# Fitting a minibinder to an NttA domain

The target is a T2SS substrate NttA domain-containing protein from Methylovulum psychrotolerans, possibly one domain of it: MKFRFFLGVIGLLLMQAAQANEVSGKQWKAMIITHFPPAFCEDDSYFRQCLKLSSNVCQKAALSATKTCLTTLKERIPTTFTSKEQATEVGTMLGKCVGLSLDLKFAHQKSADSQCADASNWEQ

The starting binder has 68 residues: DKEFIIAQIEIAEEYIEENEREMREFEKNSDMNDPEARKKLKKFQQAGRRIYSKRQDLLQQLEEAEKQ

Predicted complex (target, then binder):
């Protein structure tokens, strides 16, 4: 249950995007940069517990991964988001990119616990 | 979505190289006569194989997506 925070993170971001009729890609990226690091790094998140990261280390790594993923996926970020569905699709892709980046970056210290071996704990 | 799978492959390739660099830096700065240092080096080697395995899984997913 606690390791399914990824869906909740995307839901919160979707609510913020859905409150605007149209959101520029620049505004959307700013919301992502602000909100993804703390959301990925909540105290009981998969990334904190399974990768054995302090809040500070987690948030710094998540911020770096978020910026890298925004660059990697730049062709998927429209100049203007015109629907909730579009924002959801791109936000989900970005979240998967950030989660993958964290999981691979800290693979050498990942917990052997069976709850930490299954990527479905955060990739849903 | 083939473009997204390709992006994930690029990320995996970057972390294969980063894990290799971190492992080599650790080995250079550590006493390899110390059993705890050798154990940590083994963890880097295991991580490298795990990242590579994820890359291969993504390549298979890309191949399947291209058939559709």
């Amino acid at each position: 249950m606690k390791f399914r925070f990824f869906l909740g993170v995307i839901g919160l971001l979707l609510m913020q995007a859905a409150q605007a009729n149209e959101v520029s890609g620049k505004q959307w990226k700013a919301m992502i940069i602000t909100h993804f690091p703390p959301a990925f790094c909540e105290d009981d998140s998969y990334f904190r517990q399974c990768l054995k990261l302090s809040s500070n280390v987690c948030q710094k790594a998540a911020l770096s991964a978020t910026k890298t993923c925004l660059t990697t996926l730049k062709e998927r970020i429209p100049t203007t988001f015109t629907s909730k569905e579009q924002a959801t699709e791109v936000g989900t892709m970005l979240g998967k990119c950030v989660g993958l980046s964290l999981d691979l970056k800290f693979a050498h210290q990942k917990s052997a616990d069976s709850q930490c071996a299954d990527a479905s704990n955060w990739e849903q | 979505d083939k473009e997204f799978i390709i992006a994930q492959i690029e990320i995996a390739e970057e972390y294969i190289e980063e894990n290799e660099r971190e492992m080599r830096e650790f080995e250079k700065n550590s006493d390899m006569n110390d059993p705890e240092a050798r154990k940590k080096l083994k963890k880097f080697q295991q991580a490298g194989r795990r990242i590579y395995s994820k890359r291969q899984d993504l390549l298979q997913q890309l191949e399947e997506a291209e058939k559709q």

The binder's first helix lies along the target's L73, M93, K96, C97, L100 and K105. Its second helix meets L100, L104 and a target loop carrying A107 and H108. Every structure and outcome here is computed, and no binding has been measured.

Each mutant is compared with the parent, the best design so far.

## The loop contact and the first helix

What does A to L at position 47 do?

Prediction: The mutant ranks far worse. The parent's alanine sits against the target's A107 and H108, whereas the leucine mutant cannot be placed reliably. There is probably little room beside this loop.

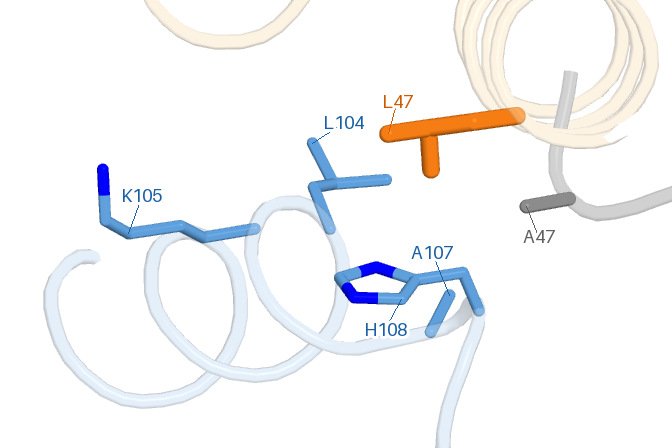
A to L at position 47 near target L104, K105, A107 and H108, with the old side chain gray, the new one orange and target residues blue. Dashes in these pictures mark polar contacts in a single prediction; the description keeps to bonds found in a majority of the models.

How does Q to L at position 8 fare?

Prediction: This is expected to be a much stronger binder, and it becomes the parent. Glutamine rests on the target's L100, while leucine reaches both L100 and C97. A nonpolar side chain likely suits this greasy patch better than an amide.

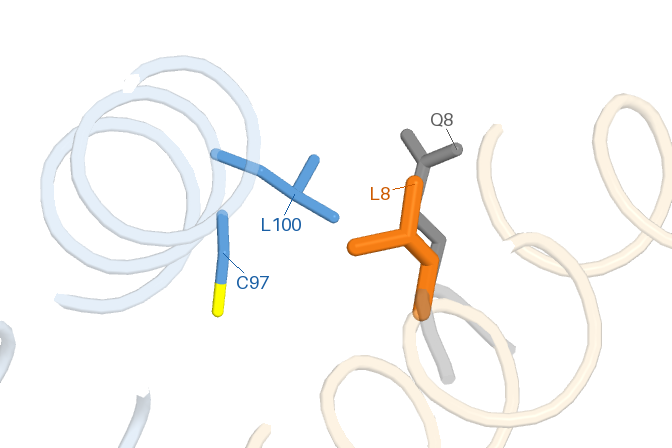
Q to L at position 8, with target C97 and L100.

What about D to E at position 1 with K to Y at position 43?

Prediction: Predicted affinity decreases sharply. In the parent, D1 forms a salt bridge with the target's R76, and K43 grazes its H108. The mutant has no dependable binding mode, and the pairing obscures each substitution's share.

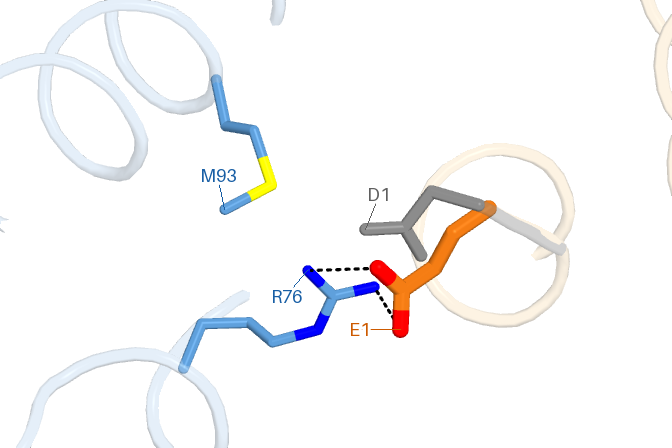
D to E at position 1, with target R76 and M93.

Does E to A at position 17 matter?

Prediction: It is predicted to be harmless but no help, so the parent stays. Neither side chain makes lasting contact with the target.

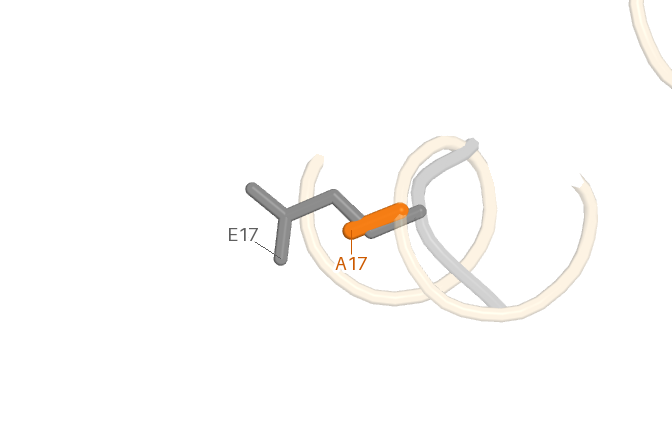
E to A at position 17, with no target residue close enough to draw.

What follows from F to L at position 4?

Prediction: The mutant is predicted to bind far more weakly. Phenylalanine lies against the target's L73, M93 and K96, and leucine keeps only the first two. New contacts from the binder's E3 to target R76 and I11 to target S101 do not compensate. The broad, flat ring may fit this surface better.

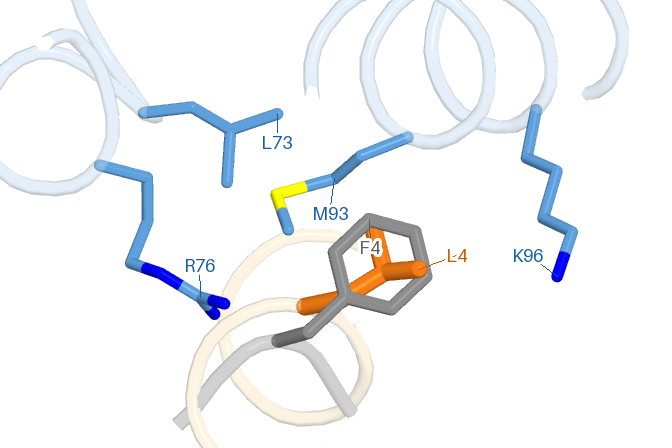
F to L at position 4, with target L73, R76, M93 and K96.

## Across both helices

How do L to P at position 8 and F to Q at position 44 fare together?

Prediction: They rank far worse, leaving the complex uncertain. The parent's L8 covers target C97 and L100, and its F44 leans on target H108. Proline tends to disrupt helices, a plausible cause that this pair cannot isolate.

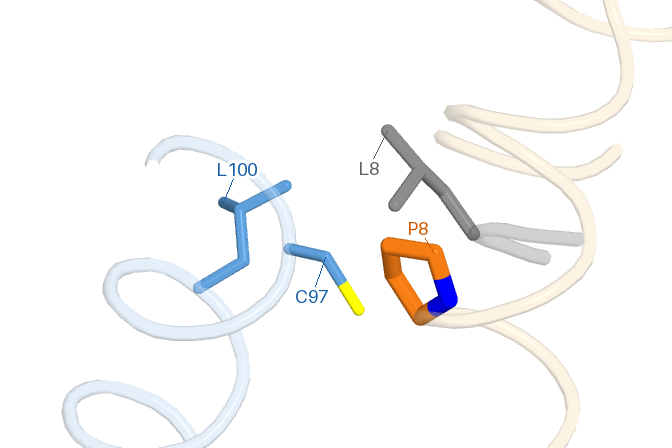
L to P at position 8, with target C97 and L100.

And I to N at position 11 with R to I at position 50?

Prediction: A much weaker binder is expected. I11 only brushes the target, and asparagine there gains a hydrogen bond to target S101. However, R50's hydrogen bond to the target's A107 backbone disappears, as does the binder's I51 contact with A107. Either substitution could be responsible.

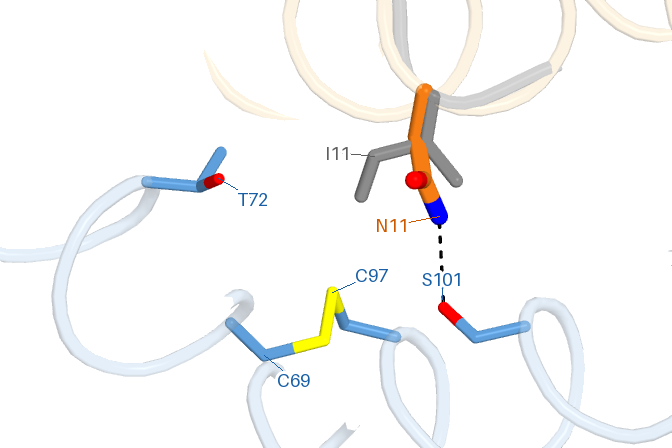
I to N at position 11, with target C69, T72, C97 and S101.

What comes of F to M at position 4 plus K to H at position 43?

Prediction: The pair is predicted to be very harmful. The ring that meets target L73, M93 and K96 is gone, the lysine near target H108 is replaced, and no convincing complex emerges. This mutant alone cannot separate the two effects.

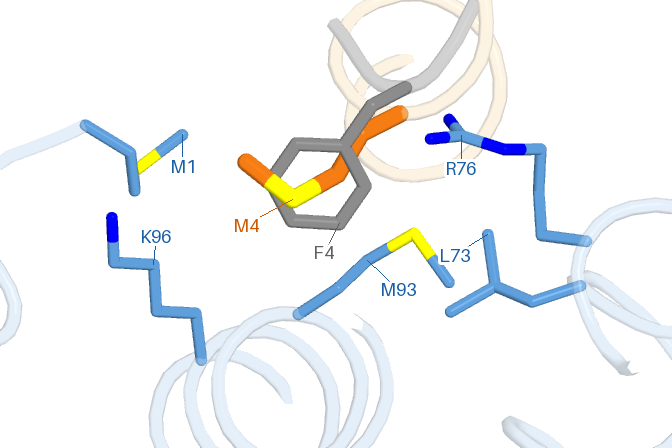
F to M at position 4, with target residues including L73, R76, M93 and K96.

What happens with L to E at position 58?

Prediction: Predicted affinity falls steeply. Both side chains only skim the target's L100, so the contacts do not explain it. A charge may be unwelcome beside that nonpolar residue.

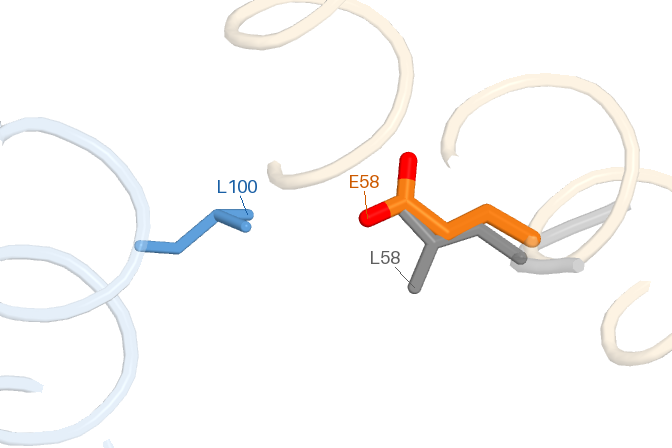
L to E at position 58, with target L100.

What does K to Y at position 43 do alone?

Prediction: It ranks worse, though less severely than when paired with the position 1 substitution. Tyrosine, like lysine, hardly meets the target's H108. The salt bridge from binder E18 to target K105 is lost, but that need not be the cause.

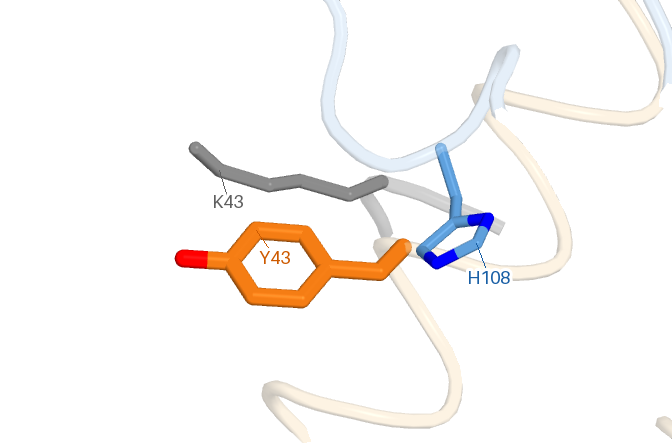
K to Y at position 43, with target H108.

How about reversing a charge, with E to K at position 22?

Prediction: Predicted affinity is about unchanged, and the parent stays. Glutamate grazes the target's H108, while lysine sits near the like charge of its K105. The binder's E18 again loses its salt bridge, which suggests that bridge is dispensable.

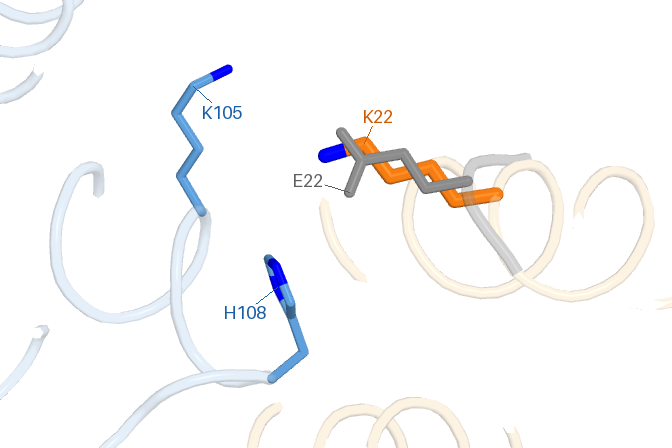
E to K at position 22, with target K105 and H108.

## Positions 4 and 8 and their partners

What is the effect of F to M at position 4 by itself?

Prediction: The mutant is expected to be a far weaker binder. With flexible methionine replacing the ring against target L73, M93 and K96, the model finds no trustworthy placement. This substitution could account for the earlier result with histidine at position 43.

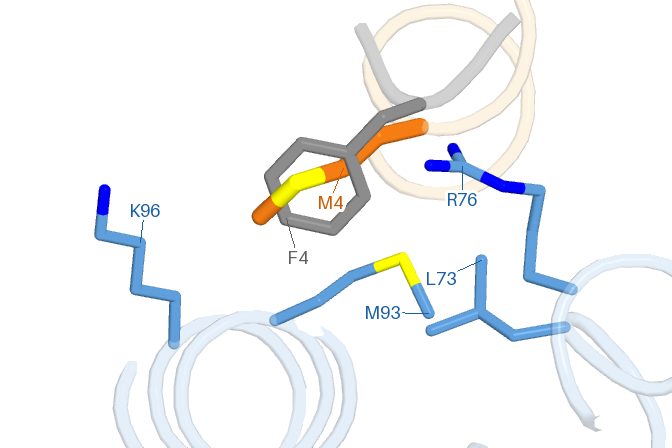
F to M at position 4, with target L73, R76, M93 and K96.

And F to Y at position 4?

Prediction: It ranks about level with the parent, which is retained. Tyrosine keeps the target's L73 and M93, gives up K96 and hydrogen-bonds to the M93 backbone. Set beside leucine and methionine, this suggests that the aromatic ring is what counts.

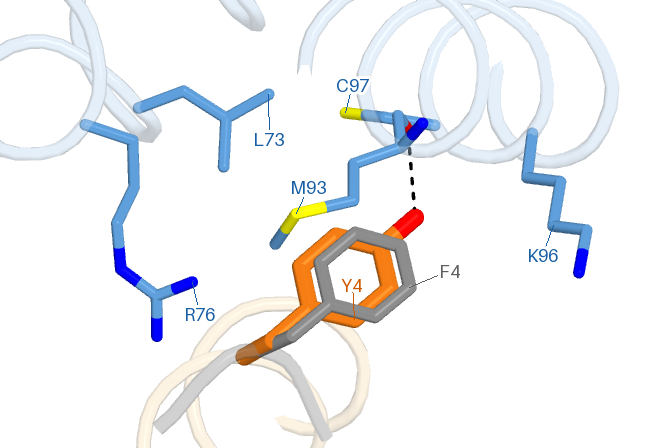
F to Y at position 4, with target L73, R76, M93, K96 and C97.

What if L to A at position 8 accompanies A to V at position 47?

Prediction: Predicted affinity drops greatly, and the binder's placement becomes doubtful. Alanine may be too short for the target's C97 and L100, and valine may crowd its A107 and H108. Neither explanation is tested separately.

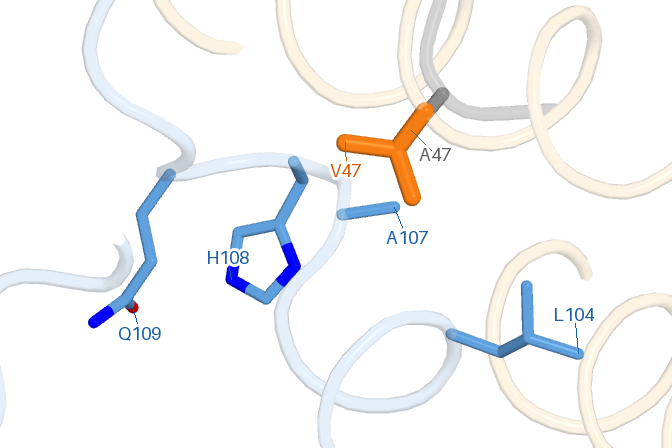
A to V at position 47, overlaid on the parent's pose, with target L104, A107, H108 and Q109.

Where does L to Y at position 8 with K to Y at position 43 lead?

Prediction: The mutant ranks far worse and lacks a reliable docked structure. Tyrosine at position 43, near target H108, is already unfavorable alone. The larger drop here hints that a bulky ring also fits poorly where leucine meets target C97 and L100.

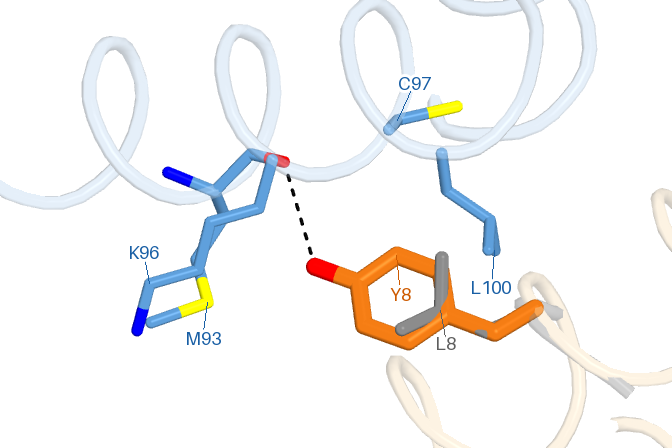
L to Y at position 8, with target M93, K96, C97 and L100.

## The second helix and the target's loop

What results from E to R at position 10 with F to L at position 44?

Prediction: The pair is predicted to be helpful, and both substitutions enter the parent. Position 10 has no steady target contact before or after. Leucine gives up phenylalanine's contact with target H108, and binder E18 loses its bridge to target K105. The contacts do not explain the gain, and neither substitution can be credited alone.

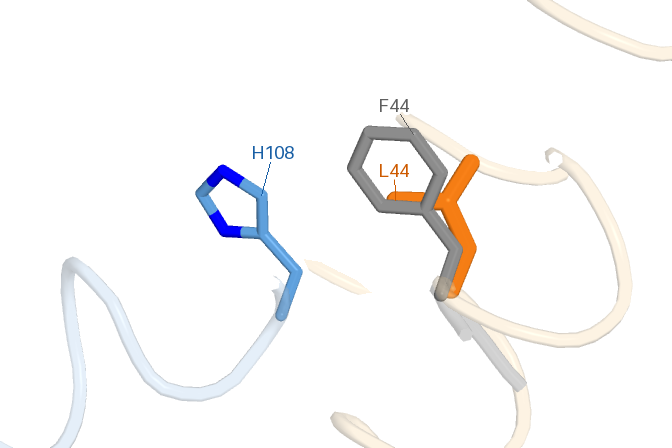
F to L at position 44, with target H108.

How does R to Y at position 50 fare?

Prediction: The mutant is predicted to bind more tightly and becomes the parent. Arginine hydrogen-bonds to the target's A107 backbone. Tyrosine instead lies against target D103, L104, A107 and K110, with hydrogen bonds to D103 and K110. A ring with a polar tip seems to suit this mixed surface, even though binder K54 leaves target L100.

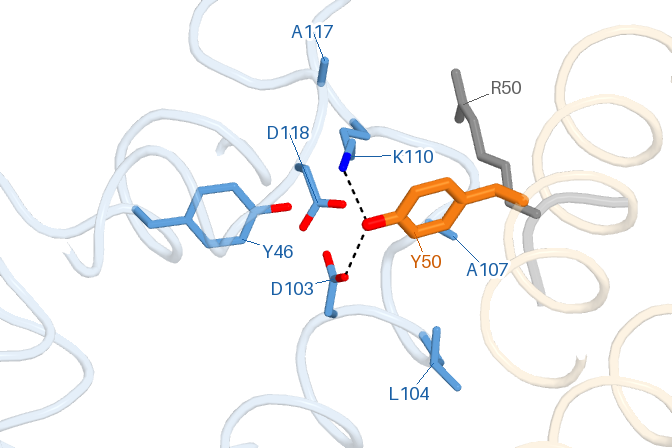
R to Y at position 50, with target residues including D103, L104, A107 and K110.

## The whole interface

The best design overall carries L8, R10, L44 and Y50, and ranks far better than the start: DKEFIIALIRIAEEYIEENEREMREFEKNSDMNDPEARKKLKKLQQAGRYIYSKRQDLLQQLEEAEKQ

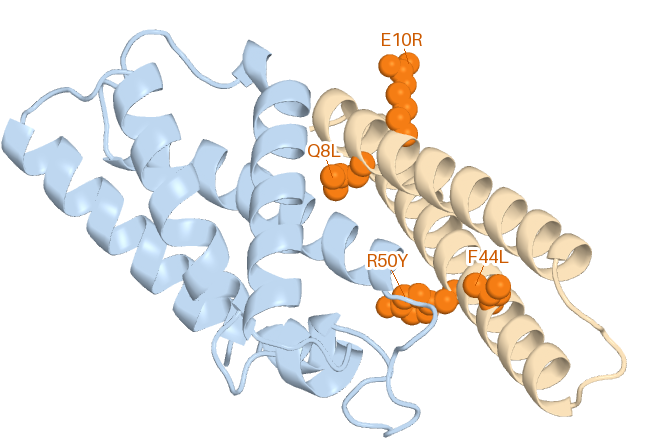
The final complex, with the target pale blue, the binder pale orange and side chains that differ from the start as orange spheres.

On the binder's first helix, the predictions favor an aromatic ring, F or Y, at position 4 against target L73 and M93, and leucine at position 8 against target C97 and L100. On the second, they favor little bulk at position 47 beside the target's loop, and tyrosine at position 50 reaching target D103 and K110.

The modelled interface also has the binder's Y15 and I51 against target L104, and salt bridges from binder D1 to target R76 and binder K54 to target D118. None of these binder residues is varied alone, so their preferences remain open.

The predictions argue against leucine or methionine at position 4, leucine at 47, tyrosine at 43 and glutamate at 58. Proline, alanine and tyrosine at position 8 also look risky, though each appears only alongside another substitution.